Mutating a minibinder against an RloB family protein

The target is an RloB family protein from Ligilactobacillus ruminis: MSRKSRNKPLSKVITIYCEGESEVAYFKMLGRKYRKLKTIHTDKVKVKSLDANGISILEEAYRQESNKGKKSEEVYVAFDRDDMRDDEVARCVKYANMRGYKILFSSISFEIWILLHFEEVGRQYTNEQLTKKLSGEKYFGTNYAKFKGNSYDKFLYDKVTDAKKNGDKLLKCNANLISDNPYTNISSEIGNIFQTEIF

The starting binder is a helical miniprotein of 80 residues: NREEREARRKLEEFERIFRQIQRNAGRVSLATNIRRLQDLAQAIALYFATVTNAPDLEARGKRLLRRIDAEIERLNRRLQ

Co-folded model of the target and the binder:
């Protein structure tokens, strides 16, 4: 531990464990954005990728947290519904509750949240449909499948306010994490994670 | 209800295993003790992830998990 870290007062550590590189790139963008808007500690929000899915990502998040020297005060785990059944999602929710973890969950996938940066979402999409839509000139203007995992800053940094508004609207209509599609609760947690009212 | 009775029995079993791990701690390395505790914590969380109608037993399970995690933290500090 560095001398500067040892001298910090009681800093909170919030860790976001992510299934994929897209989630990592996105939450790191938010970290950069909100660090710029606040004069606070650089280590407050950590973002890590885990090679796991479903309940296994929650189990792996526990292994990571259990082996840490400095415990996270809050743990978020970001992953997609994909093809999970309702009972599988429910099991993930119950596991997270047993651990005191929060789930950042998107059905069918994280790209629902990405699309909300550009427009309202009121219908279901497959992953193929999302990829094709996001590749359009109105969105990323390039093959999104090849873009995934790269920096979102050019496209999304200035659209987070829109995403929050559109995401909150979707969440009002589709509030059931276990069964609703499309669904995402990311809009409801950004303010808590980054301790901000400005998006 | 039947689910509550089954959950109570499982919780008692988990508590017994925790006490056994603690009693045997001096016979194995710190790393082995930590792994045994982590495995127990996973078993508890996975079991209660399948339980739908036993909120009081779920709350007891969470308290047991906090006790196990506190012990793991104590052992991790000894490794440093």

The site is mostly helical. The binder's second helix lies across target Ile55, Glu59, Tyr62, Tyr95 and Arg99, while its third runs from target Lys94, Asn97 and Met98 past Ser66 to the loop bearing Lys71. Every structure and binding outcome here comes from computation, not experiment. Mutations are always in the binder, and each design is built on the best so far, the template.

Design 1. Gln38Leu + Gln42His changes the second helix, where Gln38 hydrogen-bonds to target Ser66 and Asn67, and Gln42 to target Tyr95, Arg99 and the Glu59 backbone. As far as binding goes, the pair is predicted to be strongly detrimental. No reliable complex emerges. Leucine cannot hydrogen-bond through its side chain, and histidine may fit poorly among the amide's partners.

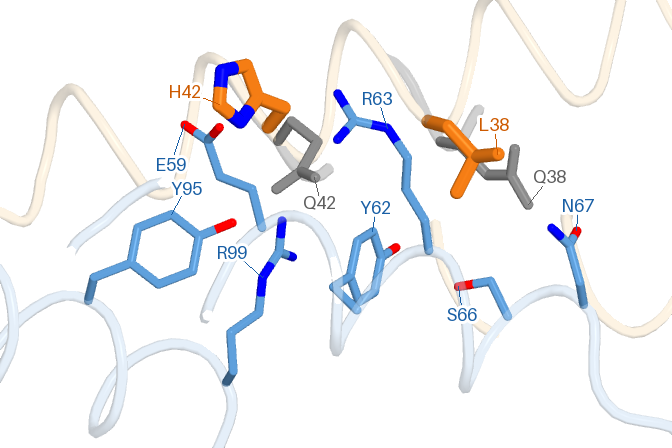
Gln38Leu + Gln42His near target Glu59, Ser66, Asn67, Tyr95 and Arg99, with old side chains gray, new ones orange and target residues blue. Each close-up shows one of several predicted models, with close polar atoms joined by dashes; some don't hold up in repeat predictions, and the text doesn't count them.

Design 2. Ala45Leu + Phe48Tyr enlarges two second-helix residues: Ala45 sits against target Tyr95 and Arg99, and Phe48 against target Met98. Introducing them is expected to lower binding sharply. The binder's placement becomes uncertain. I suspect leucine lacks room where a methyl fits, though the added hydroxyl could also matter.

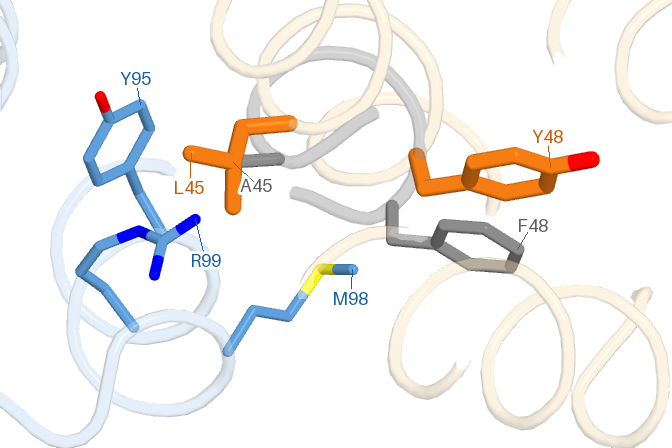
Ala45Leu + Phe48Tyr beside target Tyr95, Met98 and Arg99.

Design 3. In Ala41Trp + Ile72Leu, the second-helix alanine rests on target Tyr62, its backbone bonded to Arg99, while the third-helix isoleucine grazes target Tyr62 and Ser66. The variant is predicted to bind far less strongly. It finds no convincing position, plausibly because an indole holds the helices apart.

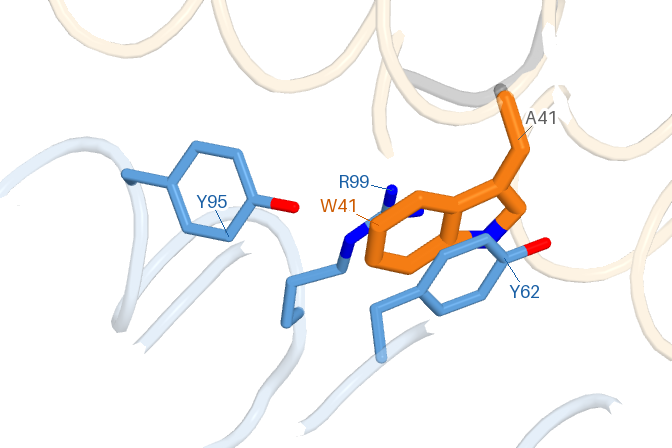
Ala41Trp, overlaid on the template's pose, with target Tyr62, Tyr95 and Arg99.

Design 4. Glu58Leu + Leu65Ile alters the third helix, where Glu58 forms a salt bridge with target Lys94 and Leu65 touches target Met98. Once both are introduced, the modelled interaction weakens greatly. The new contacts cannot be trusted, but losing the charge or moving the side-chain branch beside the methionine could be responsible.

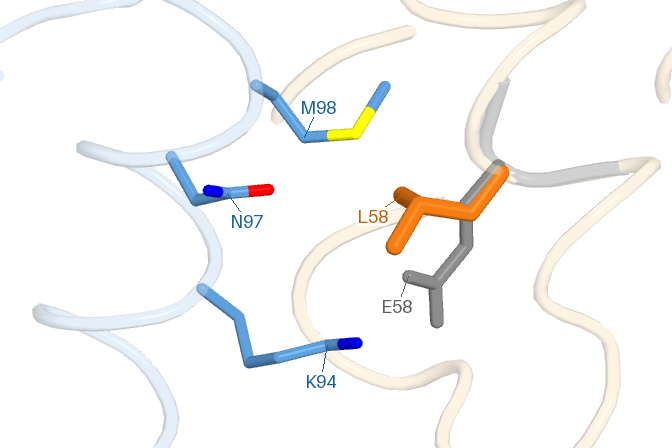
Glu58Leu, overlaid on the template's pose, with target Lys94, Asn97 and Met98.

Design 5. Ala41Val + Phe48Leu + Val51Ile reshapes the side chains meeting target Tyr62 and Met98, plus a loop residue whose backbone bonds to target Lys94. Predicted affinity stands far below the template's. No dependable arrangement results. All three remain hydrophobic, so shape is the likelier problem.

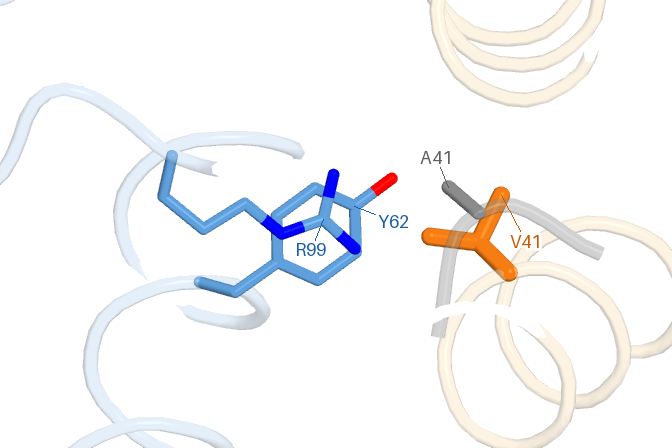
Ala41Val beside target Tyr62 and Arg99.

Design 6. Leu46Met + Phe48Met + Asp69Gly replaces a leucine nestled among target Ile55, Glu59 and Tyr95, the ring on target Met98, and a third-helix hydrogen-bond partner of target Tyr62. For binding, the combination is computed to be very harmful. The bound geometry is unresolved. Flexible methionines may fit less snugly, and glycine could loosen the helix besides removing the carboxylate.

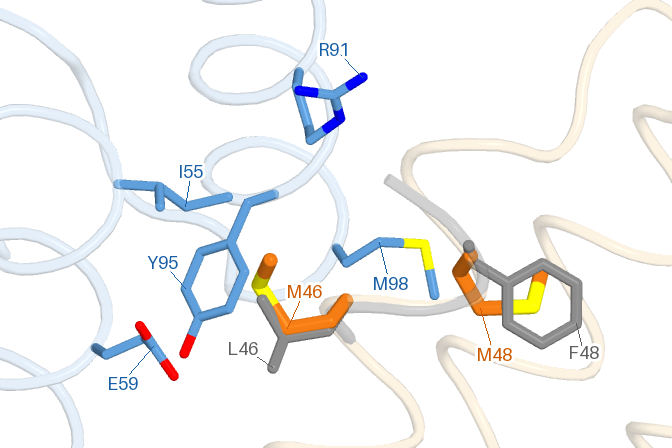
Leu46Met + Phe48Met, overlaid on the template's pose, with target Ile55, Glu59, Tyr95 and Met98.

Design 7. Gln42Glu + Phe48Ile + Lys62Asn changes the central glutamine bonded to target Glu59, Tyr95 and Arg99, and two neighbours of target Met98; binder Lys62 also bonds to target Asn97. Introducing these is predicted to reduce binding severely. No credible pose remains. Glutamate would lack the amide's donor and bring negative charge near target Glu59, while asparagine may fall short of the lysine's partners.

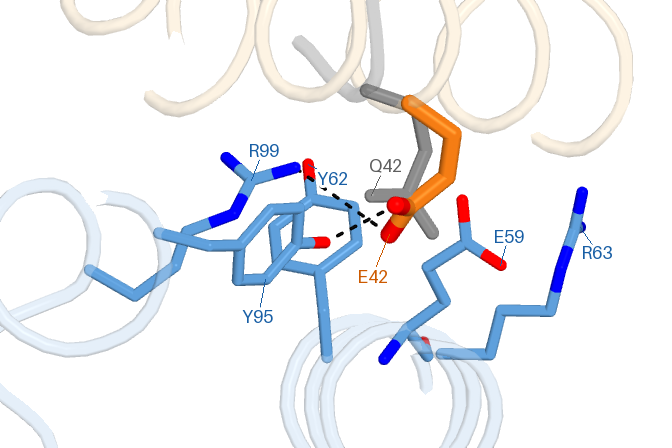
Gln42Glu among target Glu59, Tyr62, Tyr95 and Arg99.

Design 8. In Ala49Tyr + Glu73Ser + Gln80Asp, the second-helix alanine lies against target Lys94 and Tyr95, the third-helix glutamate pairs with target Lys71, and the terminal glutamine brushes target Gly69. The variant is expected to bind much more weakly. Its docking is uncertain; crowding by the new tyrosine is my guess.

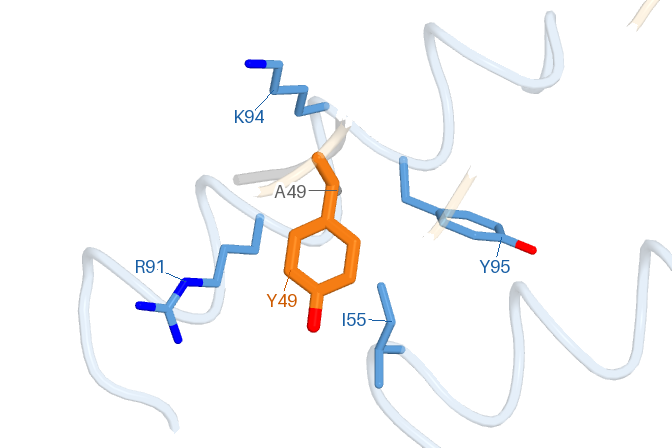
Ala49Tyr near target Ile55, Arg91, Lys94 and Tyr95.

Design 9. Thr52Asp + Glu73Tyr, still on the starting sequence, changes a loop threonine with no lasting target contact and the glutamate paired with target Lys71. With both in place, the modelled interaction strengthens, and this becomes the template. Asp52 forms a salt bridge with target Lys94, which loses its bridge to binder Glu58. Tyr73 gives up the ion pair and only skims target Gly69. The aspartate may be a better-placed partner for the lysine, but neither mutation is tested alone.

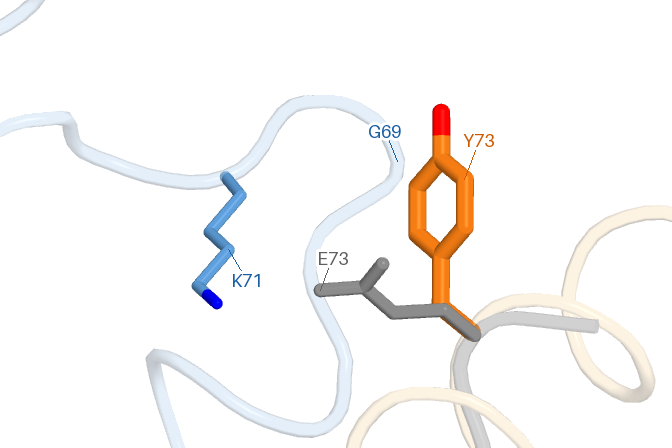
Glu73Tyr beside target Gly69 and Lys71.

Design 10. Glu3Ala + Ala41Ser + Ala54Val changes the alanine against target Tyr62, along with first-helix and loop positions that make no persistent target contact. Predicted affinity stands above the template's, and all three carry forward. Ser41 keeps the alanine's contacts and adds hydrogen bonds to target Tyr62 and Arg99, although binder Asp69 no longer presses against that tyrosine. A small hydroxyl seems to suit this polar spot. Ala3 and Val54 stay off the interface, though indirect contributions are possible.

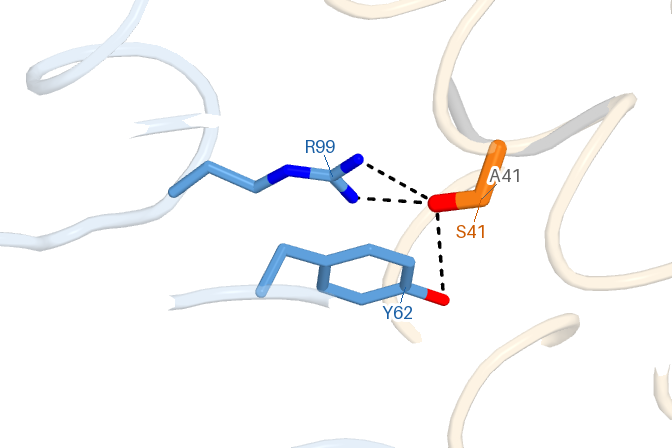
Ala41Ser beside target Tyr62 and Arg99.

Design 11. Gln42Leu + Phe48Gln removes the amide linking target Glu59, Tyr95 and Arg99, and the ring against target Met98. As far as predicted binding goes, the pair is highly detrimental. Leu42 still touches target Glu59 and Tyr62 but loses the hydrogen bonds, and Gln48 still meets the methionine. Contact alone is apparently insufficient: position 42 probably needs polar bonding, and 48 may prefer a nonpolar face.

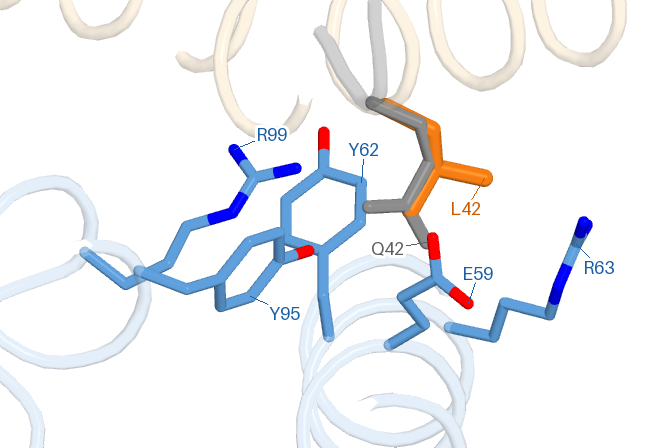
Gln42Leu among target Glu59, Tyr62, Tyr95 and Arg99.

Design 12. Phe48Gln + Ala49Met + Asp52Glu alters the ring on target Met98, the methyl against target Lys94 and Tyr95, and the loop's bridge to that lysine. Introducing them is expected to cut binding heavily. The complex is too uncertain to read. Methionine may crowd position 49, as tyrosine might, but the missing ring and longer acid are also suspects.

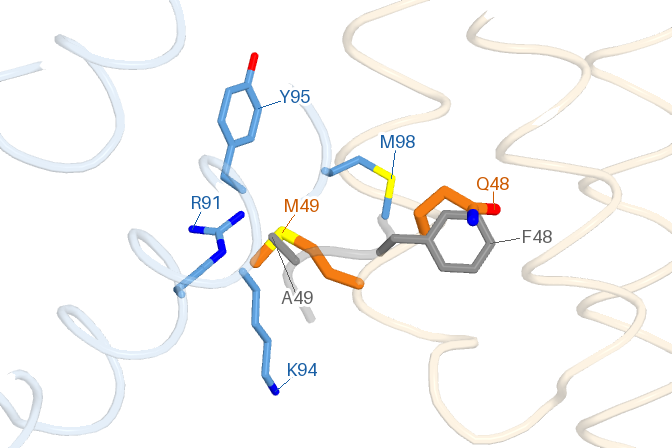
Phe48Gln + Ala49Met near target Arg91, Lys94, Tyr95 and Met98.

Design 13. Arg27Gln + Thr50Asp + Arg66Lys replaces two arginines without stable target contacts and a second-helix threonine that just reaches target Arg91 and Lys94. The variant is predicted to bind more strongly and becomes the template. Asp50 lies against target Arg91 and forms a salt bridge with it, while Gln27 and Lys66 remain uninvolved. That charge pair is the likeliest explanation, though it is not isolated.

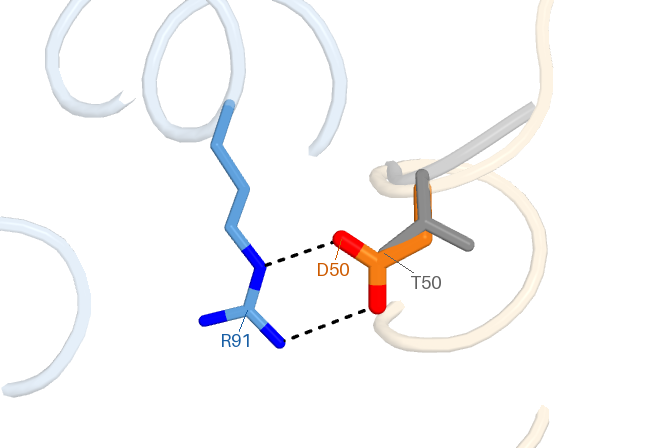
Thr50Asp beside target Arg91.

Design 14. Ser41Tyr + Gln42Ile + Ala49Trp replaces the hydrogen-bonding residues around target Tyr62 and Arg99, and the alanine against target Lys94 and Tyr95, whose backbone now also bonds to that lysine. Once they are introduced, the computed interaction weakens drastically. No trustworthy pose is found. Large rings at close approaches, together with the lost amide, probably keep the helix from seating.

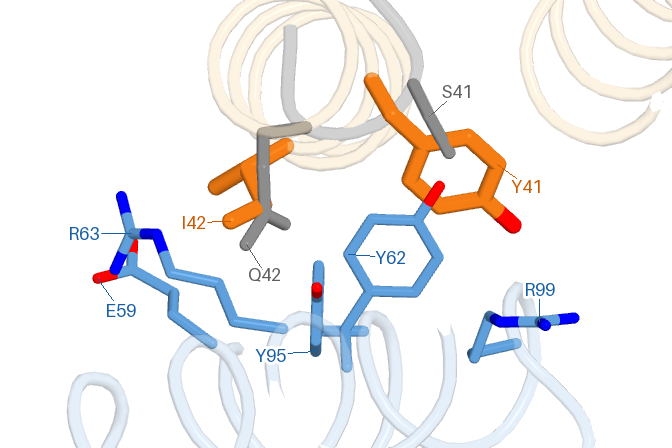
Ser41Tyr + Gln42Ile among target Glu59, Tyr62, Tyr95 and Arg99.

Design 15. In Val51Glu + Asp69Phe + Tyr73Gln, the valine's backbone bonds to target Lys94, the aspartate bonds to target Tyr62, and the tyrosine now leans on target Lys71. Predicted affinity stands far below that of the template, which is retained. The binding mode is unclear, so contacts cannot settle the cause, although phenylalanine at 69, like glycine, cannot supply the aspartate's hydrogen bond.

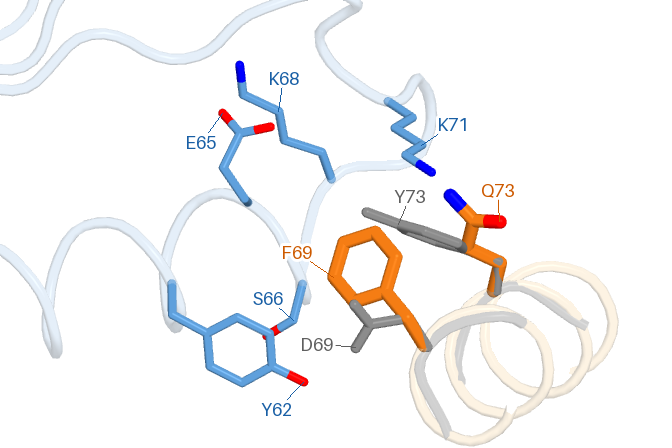
Asp69Phe + Tyr73Gln, overlaid on the template's pose, with target Tyr62, Glu65, Ser66 and Lys71.

The best overall is design 13, which carries Glu3Ala + Arg27Gln + Ala41Ser + Thr50Asp + Thr52Asp + Ala54Val + Arg66Lys + Glu73Tyr. Its interface is modelled confidently, and it is predicted to bind far better than the starting design.

Its sequence is: NRAEREARRKLEEFERIFRQIQRNAGQVSLATNIRRLQDLSQAIALYFADVDNVPDLEARGKRLLKRIDAEIYRLNRRLQ

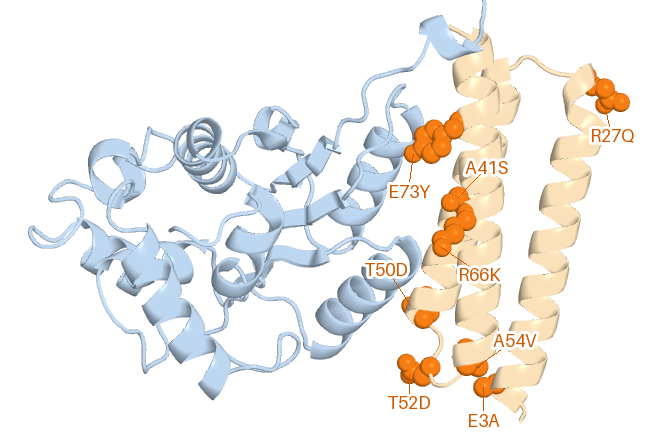
The final complex, with the target pale blue, the binder pale orange and side chains that differ from the start as orange spheres.

Against this target, the predictions favor a closely seated second helix with well-placed polar groups. Binder Gln38 bonds to target Ser66 and Asn67, Ser41 to target Tyr62 and Arg99, and Gln42 to target Tyr95, Arg99 and the Glu59 backbone. Alanines at 45 and 49 fit against target Tyr95, Leu46 reaches target Ile55, and Phe48 and Leu65 cover target Met98. Aspartates at 50 and 52 complement target Arg91 and Lys94. On the binder's third helix, Lys62, Asp69 and Asn76 hydrogen-bond to target Asn97, Tyr62 and the Ser66 backbone respectively, while position 73 can do without its charge.

The predictions disfavor designs that add bulk at 41, 45 or 49, replace Gln42 or Phe48, or remove Asp69, even when the swaps look conservative. Because mutations always come in groups, these preferences are inferences. They point toward preserving the tight centre and adding small polar or acidic side chains where a target partner is already within reach.